# Fitting a helical minibinder to a TIGR04073 family protein

The starting design is a 77-residue minibinder that lays two helices against a largely helical, hydrophobic face of its target, an exosortase system-associated protein of the TIGR04073 family from Methylococcaceae. All structures and binding effects here come from computation, not measurement, and may be mistaken.

Target sequence: MKQFRTLTLATAFALMTLASGAQADSAQKFGRGLAGMTCGVLELPGNIVKETRAKGPIGIPVGLALGVGMIVTRELVGVYEFLTAPFPVPPGFRPILSPEYPWDYFK

Starting design: SERLERALERFVRDRVSFISRLAALRGELHSKIASGDLSPEDRREILEEVLEVVREMIGSTLEFVAVLIEEAIEAHQ

Computed backbone of the complex, before any changes:
């Protein structure tokens, strides 16, 4: 009896821990969506920095073109992640875009 | 510059409005999913409102980016 109740409590604790992990992943997706909708404009300087580091000065016009496109993409993905944060879509609450946050270009 | 400051202020105001409208739509959507009352009409209405907000958001963003580019050109001259 005592051993059986101990196993039951351990199982319940493990399930609660897993549920907490799913809530943290959902909250992370929500925050990521909010970041995309609010800070998506950072894609412009971020892509300029990224392309300049990779290609030198020619990266500036390339980064400008890519950055404008990525602002729109980040905002669209941000709305999606904000609205669907509780759902594991894509599976595992995976980020859709790379880098995960608009400010990660500057790390 | 005064132009950049005005554009930034407008951009921020627009974002607050867009997020508020999307938060209300998110709440309506999740409530109807939880209760099982999400009709085809509800889905269409919510989607159309989300798309309207997204269209306005993209427009607001492009307006701000245009100011950023114009300011950069003038500063380089």
């Amino acid at each position: 009896m005592k051993q059986f109740r101990t196993l039951t409590l351990a199982t319940a604790f493990a399930l609660m821990t897993l549920a907490s992990g799913a809530q943290a992943d959902s909250a992370q997706k929500f925050g990521r969506g909010l970041a995309g909708m609010t800070c998506g404009v950072l894609e412009l300087p971020g892509n300029i920095v990224k392309e300049t580091r990779a290609k030198g000065p020619i990266g500036i016009p390339v980064g400008l073109a890519l950055g404008v496109g990525m602002i729109v993409t980040r905002e669209l993905v941000g709305v999606y992640e904000f609205l669907t944060a509780p759902f594991p879509v894509p599976p595992g609450f995976r980020p859709i875009l790379s880098p995960e946050y608009p400010w990660d270009y500057f790390k | 510059s005064e132009r950049l400051e005005r554009a930034l202020e407008r951009f921020v105001r627009d974002r607050v409005s867009f997020i508020s409208r999307l938060a209300a739509l998110r709440g309506e959507l999740h409530s109807k999913i939880a209760s099982g009352d999400l009709s085809p009409e509800d889905r269409r209405e919510i989607l159309e409102e989300v798309l309207e907000v997204v269209r306005e958001m993209i427009g607001s963003t492009l307006e701000f980016v245009a100011v950023l580019i114009e300011e950069a050109i003038e500063a380089h001259q």

On binder helix 1, R15 forms a salt bridge with target E75, while L22, R26, H30 and I33 follow the target from V79 to the loop at P86 and F87. On binder helix 2, V50, V54, M57, I58, T61 and F64 cover target L83, V79, E75, V72 and V41.

## The two flanks of the interface

Trial 1 makes R26→A in helix 1, and the mutation is predicted to be tolerated, with no real change. The arginine lies against target F30, F82 and L83 and hydrogen-bonds to the backbone of F82. Alanine gives these up and meets target F13 instead, which may compensate. The starting design remains the current lead.

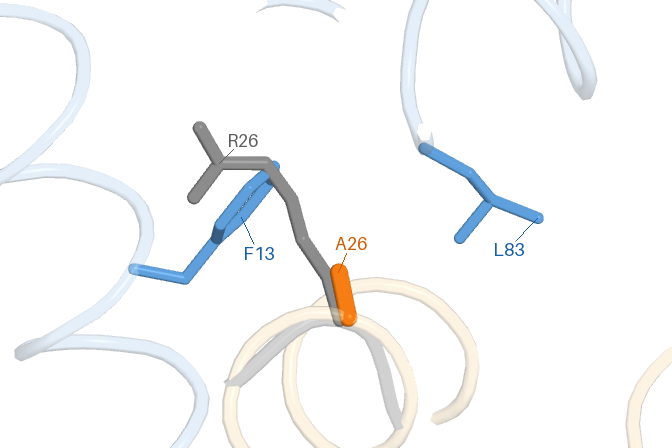
R26→A near target F13 and L83, with the old binder overlaid on the new pose; in close-ups the old side chain is gray, the new one orange and target residues blue. Throughout, dashed lines are the polar contacts of just the one model drawn; the text follows the consensus of the predictions, so the two can differ.

Trial 2, L62→F in helix 2, is predicted to bind better. Leucine has no lasting contact with the target, whereas the larger ring reaches target V68, I71 and V72. Binder M57 also picks up target M37, and binder T61 adds target V41 and I71. Covering the aliphatic patch probably supplies the gain, and F62 joins the current lead.

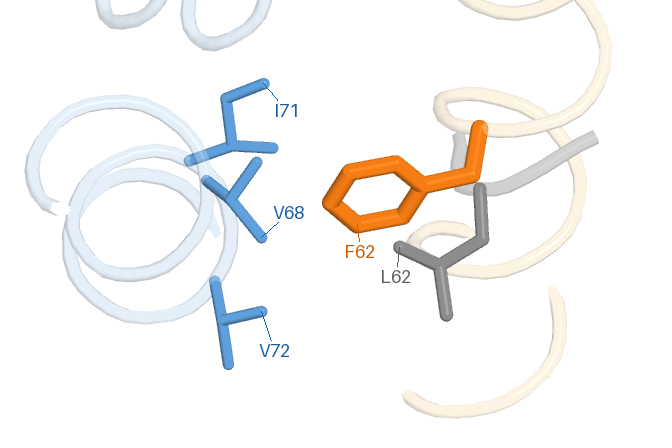
L62→F beside target V68, I71 and V72.

## Around target M37, T38 and E75

Trial 3 pairs R15→M with F62→K and is expected to hurt badly. The variant cannot be placed reliably on the target, so any explanation rests on the old contacts. Methionine cannot reproduce the arginine's salt bridge to target E75 or its hydrogen bond to the backbone of target M37, and lysine brings a charge to the hydrophobic patch. Either could be responsible.

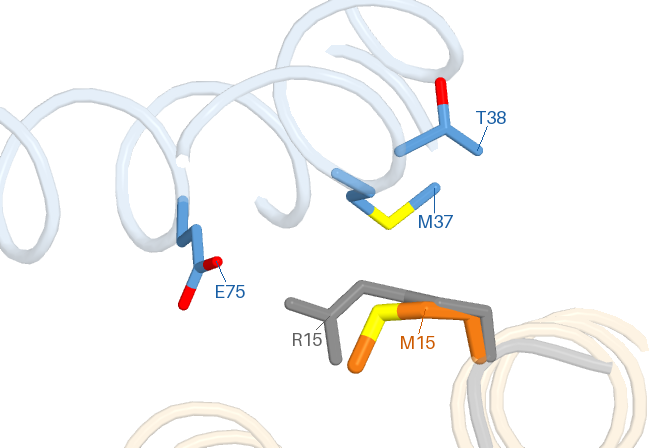
R15→M with target M37, T38 and E75, the variant overlaid on the earlier pose.

In trial 4, R15→N and L22→W together are predicted to be very damaging. Again no dependable binding arrangement emerges. Asparagine is short and uncharged, and tryptophan may be too bulky where leucine rests on target V79 and F82, but the two effects cannot be separated.

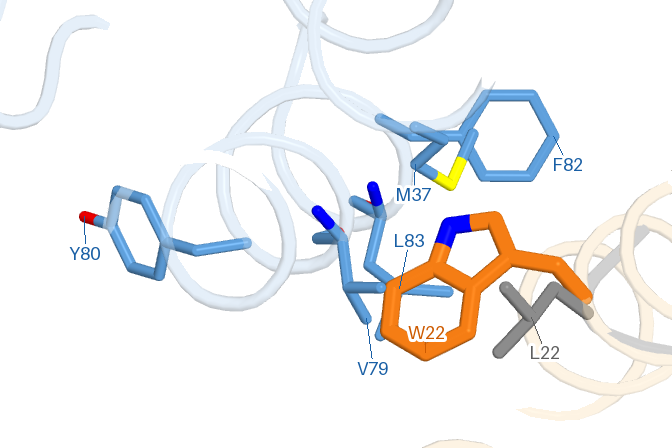
L22→W among target M37, V79, Y80, F82 and L83, the variant overlaid on the earlier pose.

Trial 5 introduces F11→V in helix 1, which is expected to hurt. Phenylalanine only grazes target T38, and valine makes no consistent contact. Binder M57 also loses target V79, so the ring may help position its surroundings. Valine's poorer fit to helical geometry could matter as well.

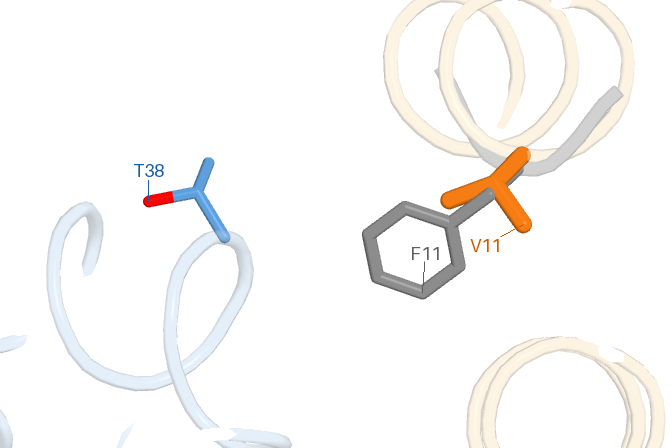
F11→V near target T38.

Trial 6 combines R15→M with L22→A and is predicted to bind far worse. Its position on the target is uncertain. The pair removes the charged partner of target E75 and most of the side chain covering target V79 and F82, and both losses may contribute. The current lead still carries only L62→F.

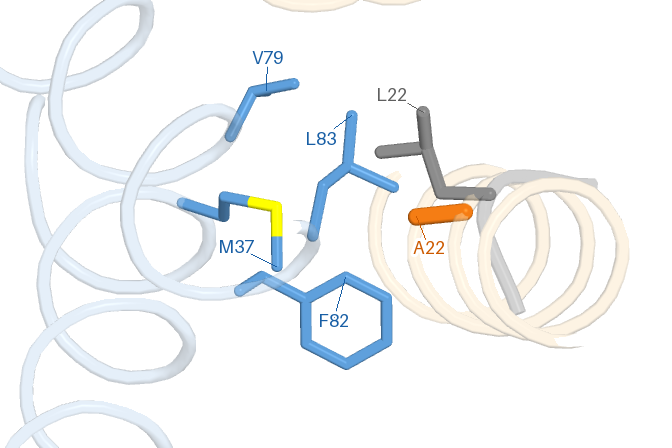
L22→A with target M37, V79, F82 and L83, the variant overlaid on the earlier pose.

In trial 7, R15→K with T61→D is predicted to be advantageous. Lysine keeps the salt bridge to target E75 and the hydrogen bond to the M37 backbone, and adds packing against target T38. Aspartate stays against target V41 and I71 but trades threonine's hydrogen bond to E75 for a nearby like charge, which would normally be unfavorable.

Elsewhere, binder F11 gains target V41 and binder I58 gains target E75, while binder M57 loses target M37 and V79 and binder F62 loses target V72. Lysine may offset the repulsion between the acids, but neither mutation can be credited alone. Both enter the current lead.

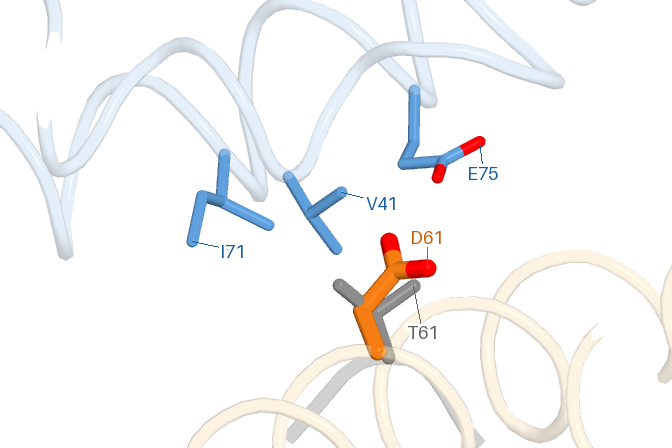
T61→D beside target V41, I71 and E75.

## From the target's P86 loop to the central groove

Trial 8 makes H30→I and F62→L, a pair expected to hurt severely. Histidine hydrogen-bonds to the backbone of target L83 and rests on P86, while isoleucine only brushes P86. Leucine lets go of target V68 and I71, and binder V54 and I58 lose target L76 and E75, respectively. Undoing trial 2 probably explains part of the drop, leaving the histidine's share unknown.

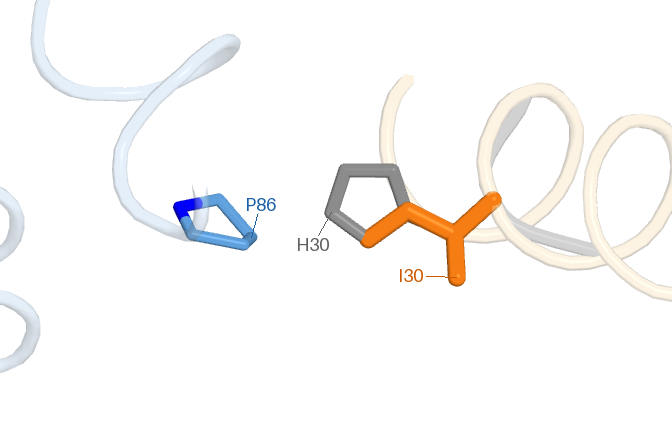
H30→I near target P86, with the old binder overlaid on the new pose.

With L22→F in helix 1 and V50→I in helix 2, trial 9 is predicted to bind worse. Phenylalanine keeps target V79 and F82 and adds M37, and isoleucine meets target L83 as valine does. However, binder I58 loses target E75 and binder V65 loses target L44. The added bulk may shift how helix 2 sits.

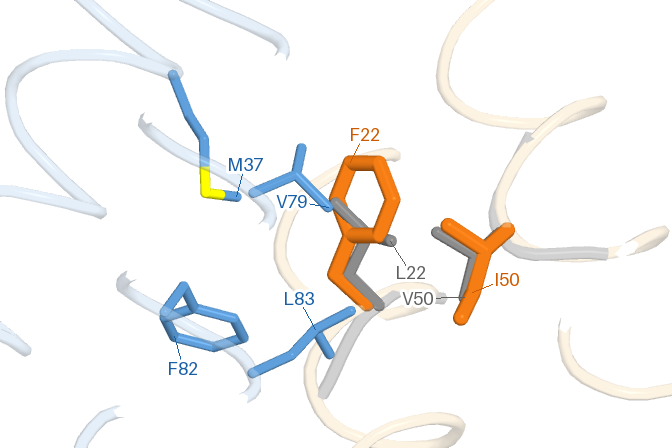
L22→F and V50→I with target M37, V79, F82 and L83.

Trial 10 reverses a charge with K15→E, and this is predicted to be damaging. Glutamate loses the lysine's contacts with target M37 and T38 and puts a negative charge beside target E75. Binder I19 gains target T38, and binder L22 and M57 gain target M37, but this packing apparently cannot replace the polar interactions.

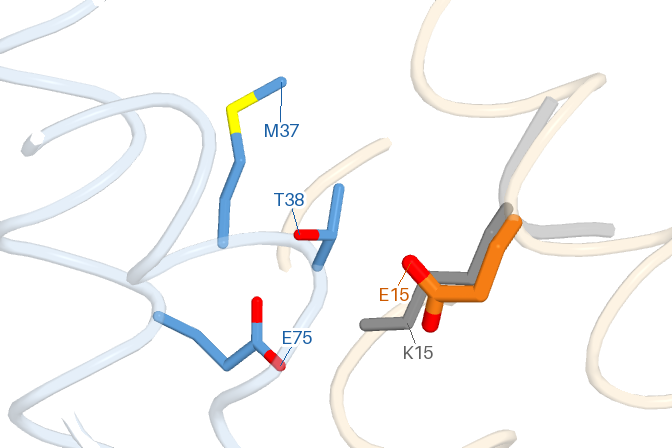
K15→E beside target M37, T38 and E75.

Trial 11, R26→L, is predicted to bind much worse, and no trustworthy placement results. Leucine cannot make the arginine's hydrogen bond to the backbone of target F82. Yet alanine is tolerated in trial 1, so that bond is not the whole explanation. The branched side chain may fit poorly, or the current lead may depend on R26 more than the starting design does.

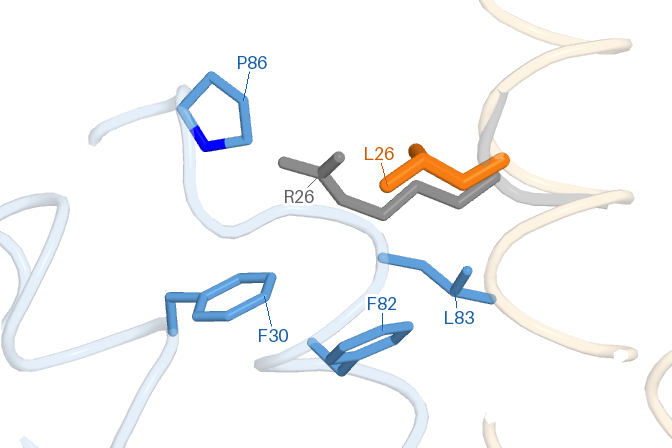
R26→L among target F30, F82, L83 and P86.

In trial 12, A23→H and R26→Q are together expected to hurt. Histidine settles against target F82, which alanine hardly reaches. Glutamine keeps the backbone hydrogen bond and the contact with target L83, but lacks the arginine's packing on target F30 and F82. Binder L22 gains target M37. Reduced cover of the aromatic rings or crowding by histidine could explain the result, and the trial 7 design remains the current lead.

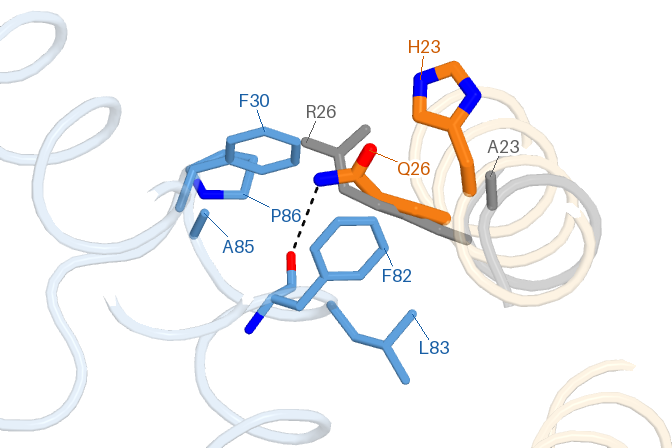
A23→H and R26→Q with target F30, F82, L83, A85 and P86.

Trial 13 shortens a helix 2 side chain with V54→A and is expected to help. Valine presses on target L76 and V79, which alanine only skims. In exchange, binder M57, I58 and D61 gain target M37, L76 and E75, respectively. A smaller, helix-favoring residue plausibly lets its neighbors settle closer. A54 is carried into the current lead.

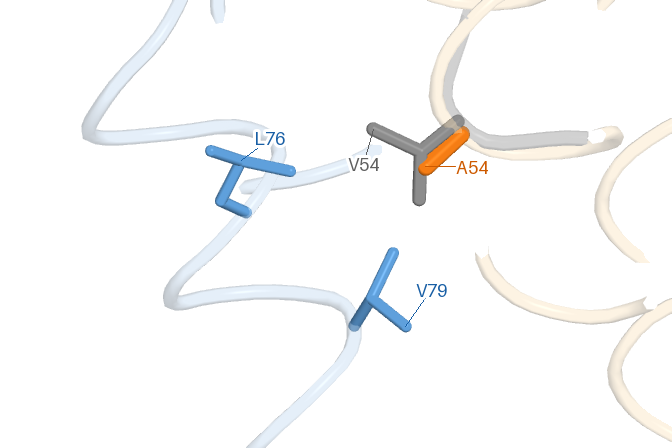
V54→A beside target L76 and V79.

## Along the target helix from M37 to L44

Trial 14, F11→Y, is predicted to be tolerated without benefit. Phenylalanine lies against target V41, while tyrosine makes only glancing contact with target T38 and V41. Set beside the valine of trial 5, this suggests that an aromatic ring matters more than its exact contacts. The current lead keeps F11.

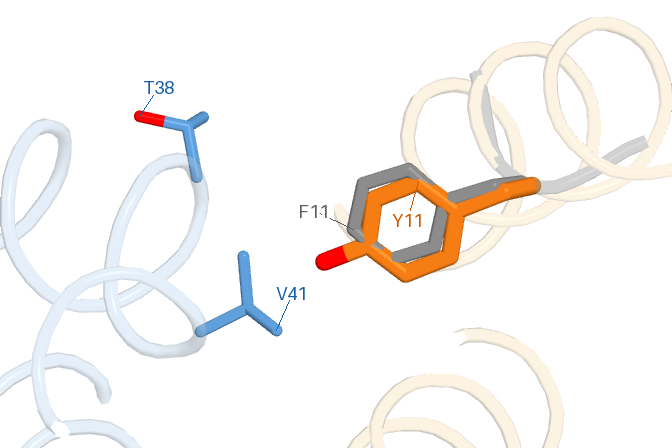
F11→Y near target T38 and V41.

In trial 15, K15→N is predicted to be highly damaging. Asparagine scarcely reaches target M37 and T38, and both the hydrogen bond and the salt bridge disappear. Binder D61 also loses its packing on target E75, although binder L22 and M57 gain target M37 and V79, respectively. Since glutamate costs less in trial 10, albeit in an earlier lead, reach may matter alongside charge.

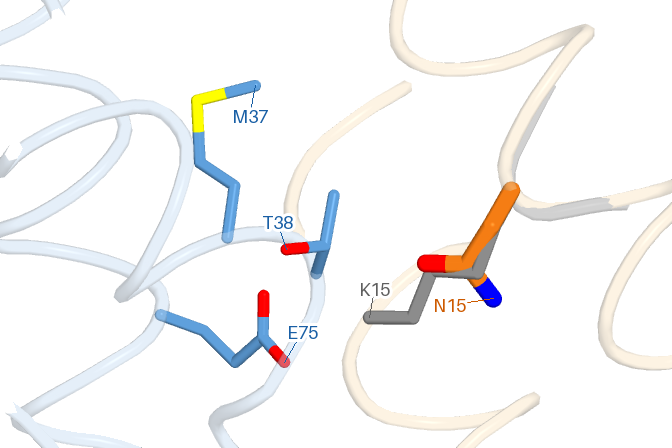
K15→N beside target M37, T38 and E75.

Trial 16 joins F11→Y with K15→N and is predicted to bind worse. Tyrosine loosens the contact with target V41, asparagine again forfeits the lysine's polar bonds, and binder M57 and D61 both lose target E75. The contacts do not explain why the drop is milder than with K15→N alone.

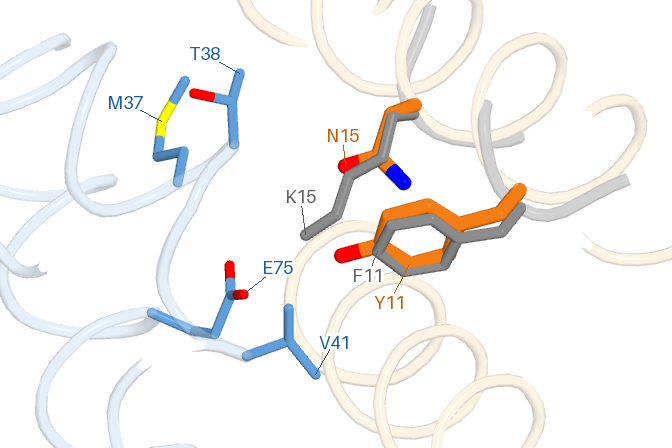
F11→Y and K15→N with target M37, T38, V41 and E75.

Trial 17 makes D14→E in helix 1 and is expected to make little difference. Neither acid engages the target consistently, and the charge is unchanged. The trial 13 design stays as the current lead.

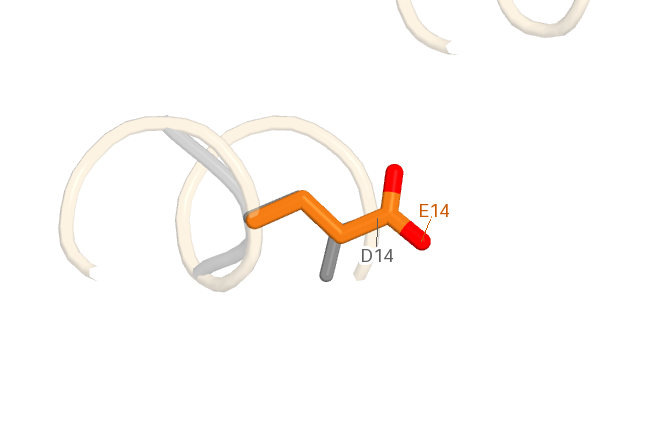
D14→E, with the old binder overlaid on the new pose and no target residue near enough to draw.

Trial 18 combines V65→A in helix 2 with Q77→N at the binder's C terminus, and is predicted to bind better. Valine rests on target L44, whereas alanine lightly touches target V41 and L44. Neither amide at binder position 77 holds a contact. Relief of crowding is possible, but the contacts show no clear cause and neither mutation is tested alone. Both pass into the current lead.

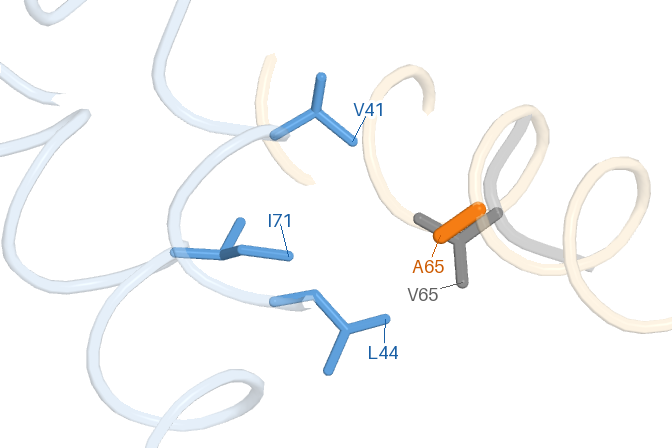
V65→A near target V41, L44 and I71.

Trial 19 applies K15→N to this new lead and is expected to hurt greatly. This time the binder has no reliable placement. As in trial 15, the likely cause is loss of the lysine's links to target M37, T38 and E75, and K15 stays.

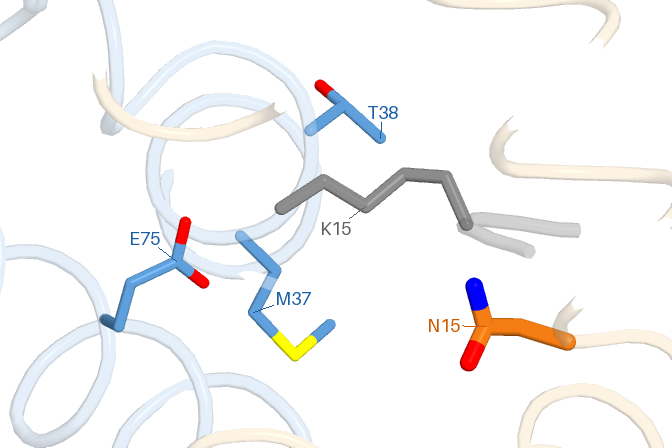
K15→N with target M37, T38 and E75, the variant overlaid on the earlier pose.

## The whole interface

The best design overall comes from trial 18 and carries R15→K, V54→A, T61→D, L62→F, V65→A and Q77→N. It is predicted to bind far better than the starting design, and its interface is modelled with confidence.

Final design: SERLERALERFVRDKVSFISRLAALRGELHSKIASGDLSPEDRREILEEVLEVAREMIGSDFEFAAVLIEEAIEAHN

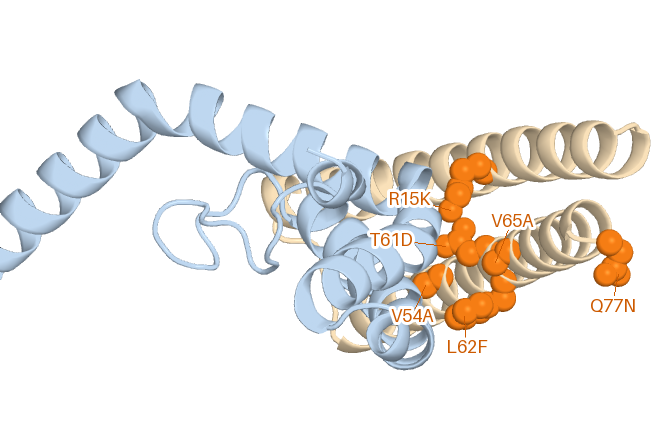
The final complex, with the target pale blue, the binder pale orange and side chains that differ from the start as orange spheres.

The predictions favor a long, positively charged side chain at binder position 15, able to reach both target E75 and the backbone of target M37. Lysine does well there alongside D61, though the pair's separate effects are unknown. Hydrophobic packing surrounds this polar anchor: phenylalanine at binder position 62 covers target V68, I71 and V72, an aromatic ring at position 11 lies near target V41, and leucine at position 22 meets target V79 and F82. Binder I19, I33, V50, M57 and I58 complete the surface. Toward the target's loop, the predictions favor keeping binder R26 and H30, which combine packing with hydrogen bonds to the target backbone.

More bulk is not always favored, since alanine is preferred at binder position 54 and possibly at 65. The single changes to avoid are asparagine or glutamate at 15, valine at 11 and leucine at 26. Methionine at 15, resizing L22, replacing H30 and placing a charge at 62 also look unfavorable, although that evidence comes only from paired mutations.